Interviewer: The target is SkfH, a thioredoxin-like protein from Bacillus subtilis.

Its sequence is: MKDEQMLTEWPSHLPWLNQSQNDFTFPSDTYLLLYFWSMSCPNCHQLTDKVLQDIKDMNVKVIGVHVPYIEEEKSMEVVLTYALDRGLAIPIVLDQNYEIVTTCHVQGIPSFCLLSQYGQIITKTMGDVGWDKMLKKIAGL

The starting minibinder, 89 residues long, is: SYEDLSPEEKEEKAEEFRRLVRYYFRKKGEPELGERLIEAVEREDPGAIRAVVREAERKGLKSVRRHLVFALERNMPERIVALAKRALR

Modelled complex:
Amino acid sequence: MKDEQMLTEWPSHLPWLNQSQNDFTFPSDTYLLLYFWSMSCPNCHQLTDKVLQDIKDMNVKVIGVHVPYIEEEKSMEVVLTYALDRGLAIPIVLDQNYEIVTTCHVQGIPSFCLLSQYGQIITKTMGDVGWDKMLKKIAGL
Amino acid sequence: SYEDLSPEEKEEKAEEFRRLVRYYFRKKGEPELGERLIEAVEREDPGAIRAVVREAERKGLKSVRRHLVFALERNMPERIVALAKRALR
């Protein structure tokens, strides 16, 4: 039996910014790209802008998964203020207890996890080099 | 909907609204504007809301309108959200 890595439902208690989990039910209309990032990750500033520019015309929807480095970064007010100052309009789920990180077996930040319309993890990549690999994968869909 | 919330749930929403506004304005170095904004919203005073937001913008708080709308839509009944949006035009 194949070992499946799937995210077929969102943890129900997590806060969201810009949209809600009700907008991202499975099966989904599109492939989903989970972008694991943190406001305390220095490389995430430039990488986020590149990600959003690179995929704007592709048939994939981006969901930011905010991974807190410290307890303060778990709170909605902290992440909301940061996201608004950065002009981040993508949906963001606050992974306060690392539940999405754990389900997707994410090992570091930044990371990318491509989900099928049914929540199967198609591929995972990490870092700047990982984004280039992910972009090629998305382009072949 | 907001109307279906218990008095305790409405108070929780009011506390969340205050927390969001207070954090934003404290982070921006304008805690007194934050308190004025909370008071203006809770009194349902559109002129006061507009005045605080315009003062915040003059001080360089470029995201204040989006922050306020987010905090209101999440925590306040639709009539208050509409009142504030009209005040901000």
């Amino acid at each position: 039996m194949k070992d499946e890595q799937m995210l077929t439902e969102w943890p129900s208690h997590l806060p969201w910014l810009n949209q809600s989990q009700n907008d991202f039910t499975f099966p989904s209309d599109t492939y989903l790209l989970l972008y694991f990032w943190s406001m305390s990750c220095p490389n995430c500033h430039q990488l986020t802008d590149k990600v959003l520019q690179d995929i704007k015309d592709m048939n994939v929807k981006v969901i930011g998964v905010h991974v807190p480095y410290i307890e303060e970064e778990k709170s909605m007010e902290v992440v909301l203020t940061y996201a608004l100052d950065r002009g981040l309009a993508i949906p963001i789920v606050l992974d306060q207890n690392y539940e999405i990180v754990t389900t997707c077996h994410v090992q570091g930040i930044p990371s990318f996890c491509l989900l099928s319309q049914y929540g199967q993890i198609i591929t995972k990549t990490m870092g700047d080099v990982g984004w280039d690999k992910m972009l090629k994968k998305i382009a072949g869909l | 909907s907001y109307e279906d919330l218990s008095p305790e749930e409405k108070e929780e929403k009011a506390e969340e609204f205050r927390r969001l506004v207070r954090y934003y304005f404290r982070k921006k170095g304008e805690p007194e504007l934050g308190e004025r904004l909370i008071e203006a919203v809770e009194r349902e005073d559109p002129g006061a809301i507009r005045a605080v937001v315009r003062e915040a913008e003059r001080k360089g708080l470029k995201s204040v309108r989006r922050h306020l709308v987010f905090a209101l839509e999440r925590n306040m009944p639709e009539r208050i959200v509409a009142l504030a949006k009209r005040a901000l035009r």

Where do they meet?

Designer: Mainly along a helical stretch of the target, where hydrophobic M76, L80 and L84 lie alongside polar T81 and acidic E77 and D85. The binder faces it with helices 1 and 4 and a loop residue, S63. All structures and outcomes here are computed predictions, with nothing measured in a lab.

Interviewer: The starting design is our baseline. What happens with L20->R in binder helix 1 and I38->L in helix 2?

Designer: Predicted affinity falls. Binder L20 rests against target M76 and E77, whereas arginine forms a salt bridge with E77 and leaves M76. Position 38 has no lasting contact with the target either way, but this variant cannot separate the substitutions.

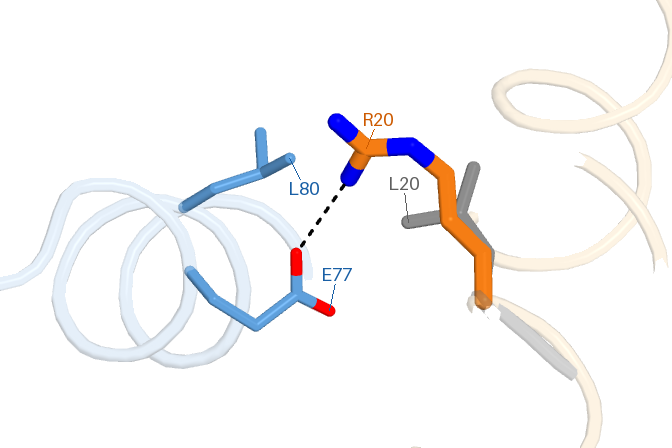
L20->R, with the old binder overlaid on the new pose, shows the old side chain in gray, the new in orange, and target E77 and L80 in blue. These views use one predicted model apiece and draw its polar contacts as dashes; the text goes by what most predictions agree on, which may be fewer bonds.

Interviewer: What about S63->P in the binder's loop?

Designer: Predicted affinity holds about level, so the baseline stays. Proline keeps serine's contact with target L84 but gives up its hydrogen bond to D85, which appears dispensable here.

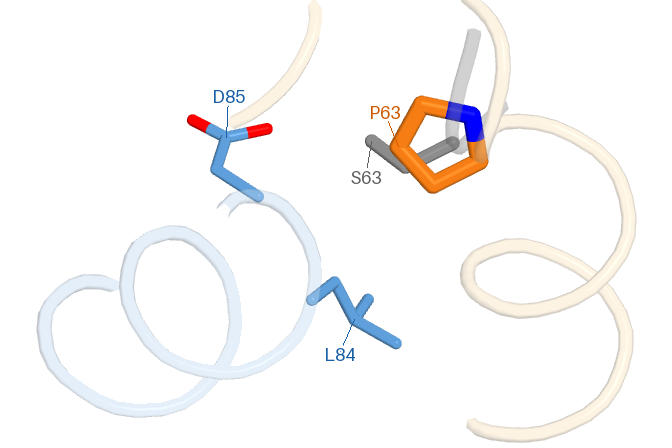
S63->P is shown with target L84 and D85.

Interviewer: And L20->R alone?

Designer: It also makes predicted affinity fall. Arginine pairs with target E77, touches L80 and hydrogen-bonds to T81, but again leaves M76. Binder Y23 and Y24 also lose touch with target V78 and T81, respectively. I infer that the polar gains do not repay the lost hydrophobic packing.

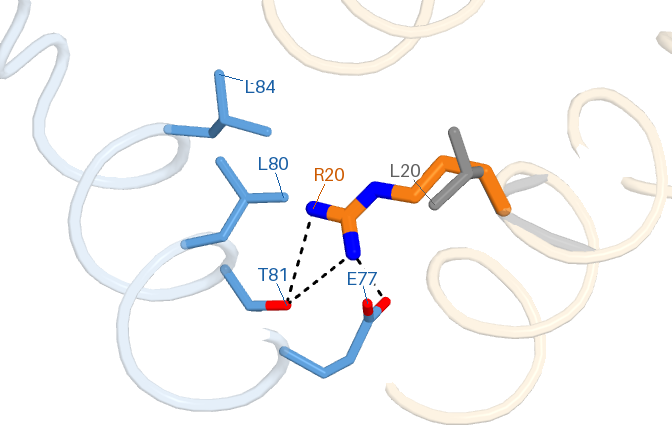
L20->R is shown with target E77, L80, T81 and L84, the old binder overlaid on the new pose.

Interviewer: How does Y23->R in helix 1 fare?

Designer: Predicted affinity falls sharply. The tyrosine lies across target E77, V78 and T81, and its broad ring may help seat the helix. With arginine, the binder cannot be placed reliably, so the new contacts are unknown.

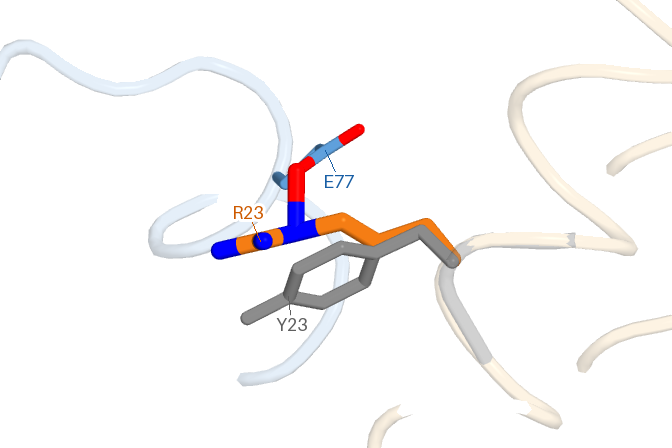
Y23->R is shown with target E77, the old binder overlaid on the new pose.

Interviewer: Suppose Y23->V comes with R74->V in helix 4?

Designer: There is another large fall in predicted affinity. The variant removes both the tyrosine ring and the long side chain that reaches target M76, and its modelled placement is uncertain. That fits a need for the ring, though either substitution could be responsible.

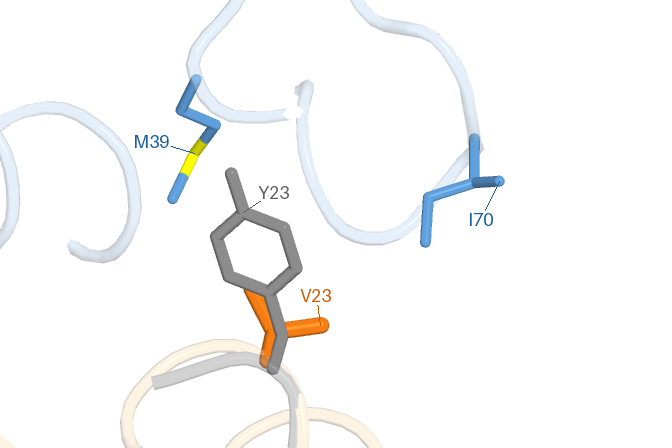
Y23->V is shown with target M39 and I70, the old binder overlaid on the new pose.

Interviewer: What does R66->Y do in helix 4?

Designer: Predicted affinity falls steeply. Binder R66 donates a hydrogen bond to the backbone of target L84, and a rigid ring may fit poorly where flexible arginine sits. No trustworthy arrangement emerges for the variant, so that remains a guess.

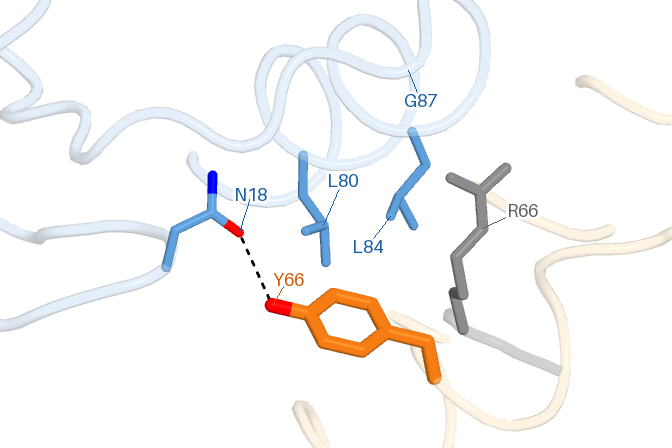
R66->Y is shown with target N18, L80, L84 and G87.

Interviewer: And reversing a charge with R74->E?

Designer: Predicted affinity falls. Arginine leans on target M76, while the shorter glutamate finds no stable partner. Binder E16 also ends up near target E77, where like charges may repel. The starting design remains the baseline.

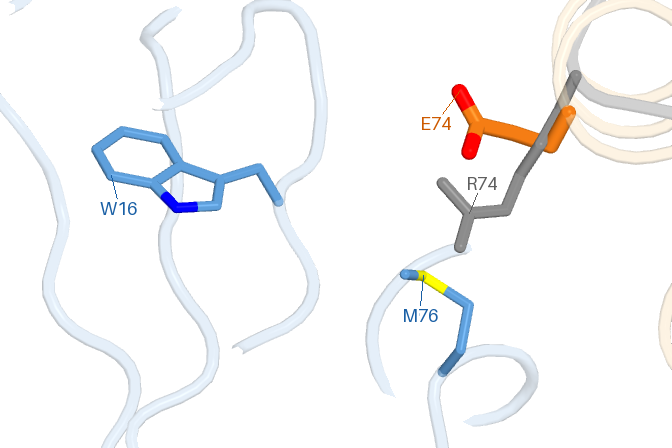
R74->E is shown with target W16 and M76.

Interviewer: What about K28->H in helix 1 together with H67->F in helix 4?

Designer: Predicted affinity rises, and both substitutions enter the baseline. At binder position 28, a salt bridge to target D85 becomes a hydrogen bond. Binder F67 covers target L80 and L84 as histidine does, with a less polar ring that plausibly suits leucines. Binder K27 also settles against target T81, and binder R66 against L84. Neither substitution can be credited alone.

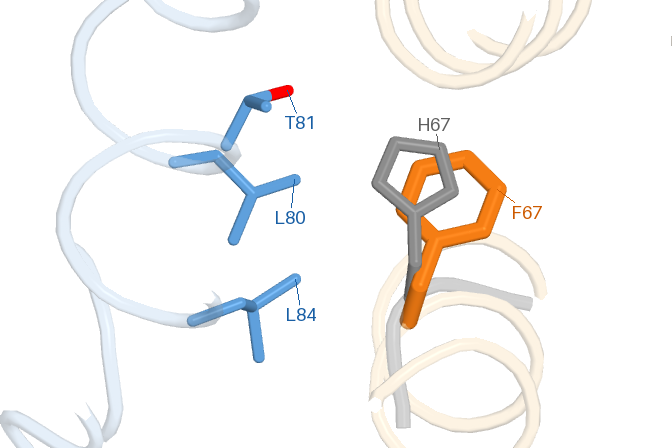
H67->F is shown with target L80, T81 and L84.

Interviewer: On that baseline, what does R74->Q do?

Designer: Predicted affinity falls a long way. Glutamine fails to maintain arginine's contact with target M76. Uncovering the methionine may contribute, though that hardly explains the size of the fall.

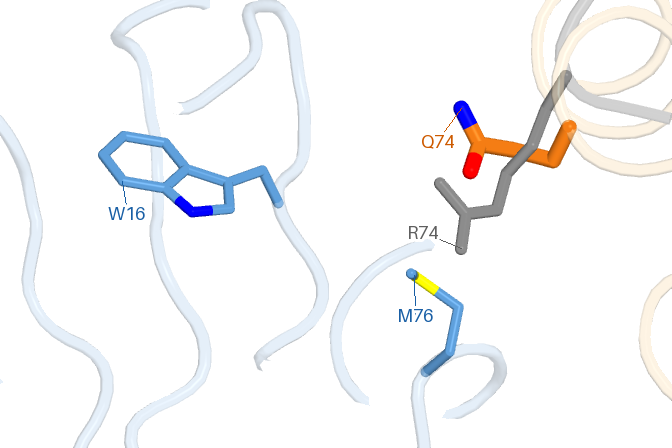
R74->Q is shown with target W16 and M76.

Interviewer: How about L20->F in helix 1?

Designer: It brings a rise in predicted affinity and joins the baseline. Phenylalanine keeps leucine's contacts with target M76 and E77 and extends to L80. Arginine can reach L80 too, so the likely advantage is a nonpolar surface covering M76 and L80 together.

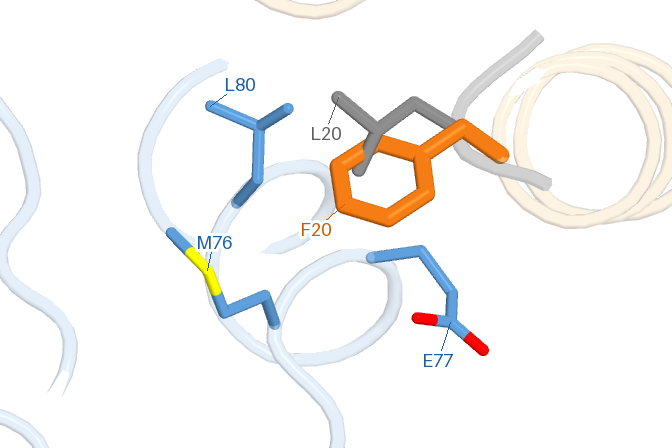
L20->F is shown with target M76, E77 and L80.

Interviewer: What does the loop substitution S63->P do now?

Designer: This time predicted affinity falls, so serine stays. Both residues touch target L84, and the contacts do not explain the difference. Proline's constraint on the backbone may matter more in this baseline than in the starting design.

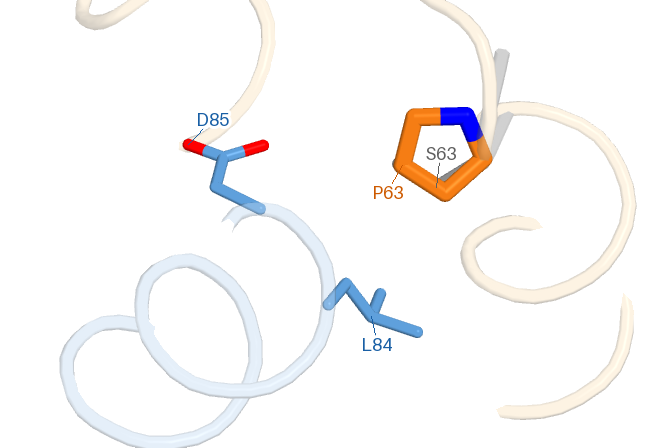
S63->P is shown with target L84 and D85.

Interviewer: And R74->Q with F20 in place?

Designer: Predicted affinity is essentially unchanged, and the baseline keeps arginine. Here glutamine does stay against target M76. Perhaps binder F20, which touches the same methionine, steadies this region. A substitution's effect can depend on the rest of the binder.

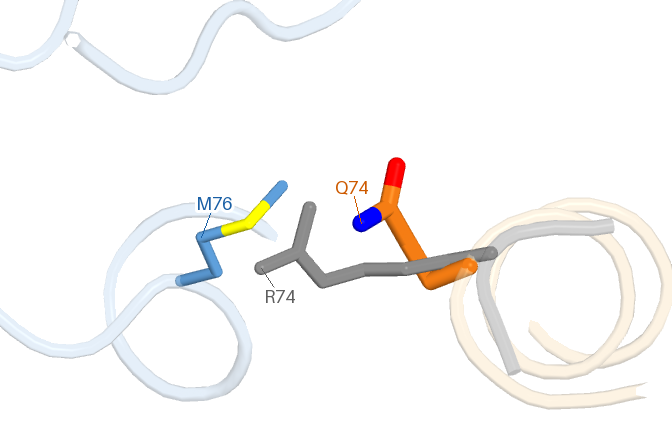
R74->Q is shown with target M76.

Interviewer: What follows from K27->Q in helix 1?

Designer: A large fall in predicted affinity. Lysine lies against target T81, which glutamine only grazes, and a hydrogen bond gained between binder S63 and target D85 does not compensate. Lysine's longer hydrocarbon stretch may matter, as may its positive charge near an acidic surface.

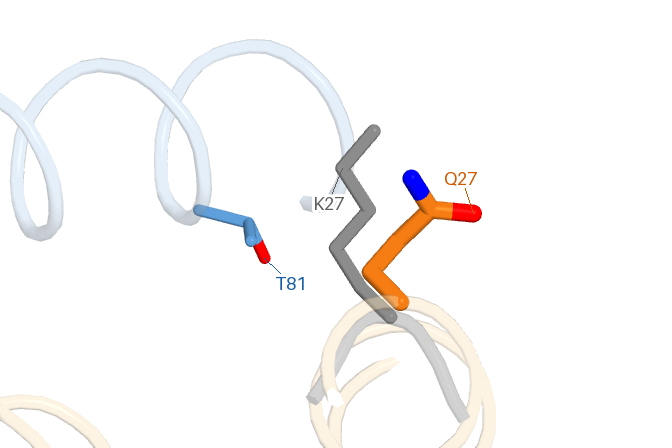
K27->Q is shown with target T81.

Interviewer: How does F67->L in helix 4 fare?

Designer: Predicted affinity rises, making this variant the baseline. Leucine keeps the contact with target L84 but gives up L80, while binder S63 gains a hydrogen bond to the L84 backbone. With binder F20 and F70 already covering L80, a smaller side chain may let the loop settle better.

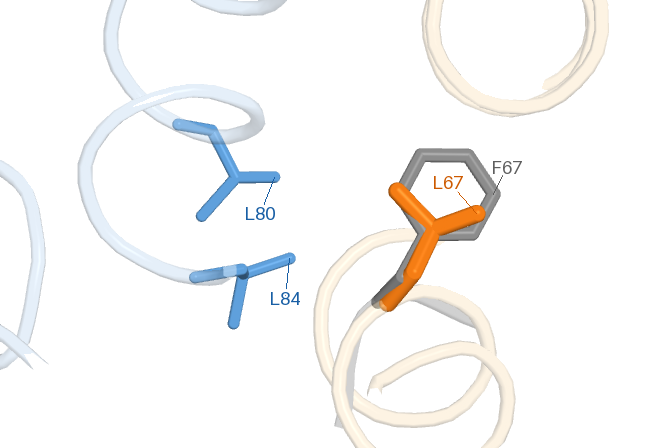
F67->L is shown with target L80 and L84.

Interviewer: And L67->Y at the same position?

Designer: Predicted affinity barely moves, so leucine stays. Tyrosine reaches target L80 and T81 as well as L84, and binder S63 gains a hydrogen bond to target D85, but binder K27 loses T81. These changes may cancel. Since a ring is tolerated, small size alone cannot explain leucine's result.

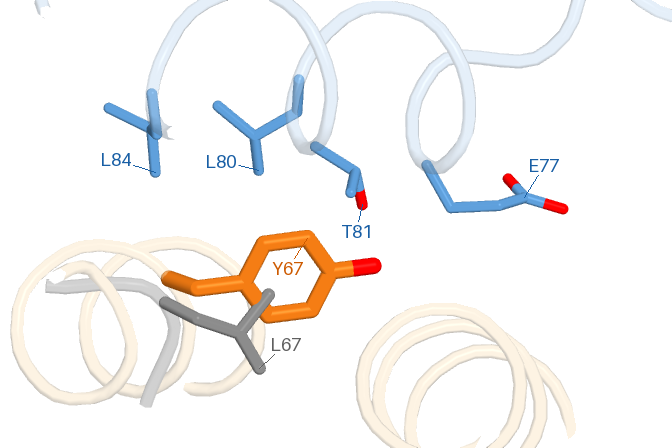
L67->Y is shown with target E77, L80, T81 and L84.

Interviewer: What about H28->Y in helix 1?

Designer: Predicted affinity falls sharply. Tyrosine preserves the hydrogen bond to target D85 and presses against that residue, which also gains a salt bridge from binder K27. However, binder S63 loses both its packing and its backbone hydrogen bond with target L84. The bulkier ring may displace the loop, at a cost greater than those gains.

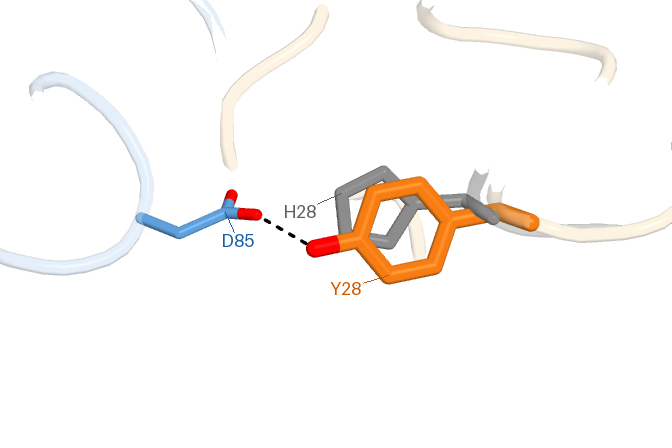
H28->Y is shown with target D85.

Interviewer: Which design is best overall?

Designer: The one carrying L20->F, K28->H and H67->L, the last reached by way of phenylalanine. Its predicted affinity is far above the starting design's, and its interface is modelled with confidence.

Its sequence is: SYEDLSPEEKEEKAEEFRRFVRYYFRKHGEPELGERLIEAVEREDPGAIRAVVREAERKGLKSVRRLLVFALERNMPERIVALAKRALR

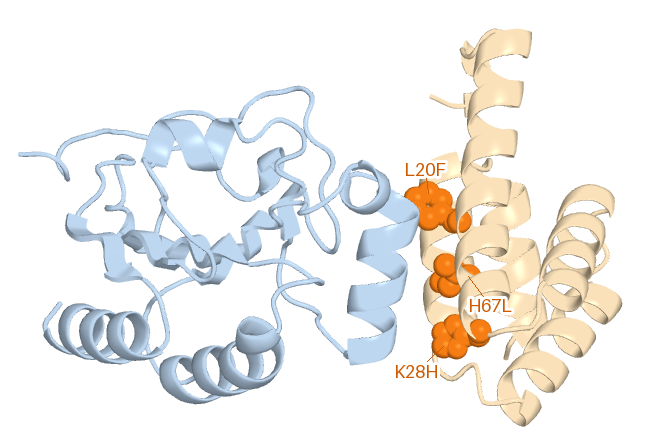
The whole final complex shows the target in pale blue, the binder in pale orange, and the side chains changed from the start as orange spheres.

Interviewer: So what does this target want from a binder?

Designer: The predictions favor hydrophobic cover over target M76, L80 and L84. Binder F20 spans M76 and L80, as does the untested F70, which also reaches target L17. At binder position 67, leucine or tyrosine serves against L84.

On binder helix 1, they favor aromatic Y23 across target E77, V78 and T81, a long, positive K27 against T81, and a compact hydrogen-bonding H28 at target D85. Binder R19 pairs with E77 and binder Y24 touches T81, though neither is varied. Binder S63 and R66 sit against L84, and binder R74 reaches M76, with glutamine tolerated there once F20 is present.

They disfavor arginine at binder positions 20 and 23, glutamine at 27, tyrosine at 28 and 66, and glutamate at 74, while proline at 63 is neutral at best. In these models, an added salt bridge does not rescue a variant that gives up packing on the target's hydrophobic residues.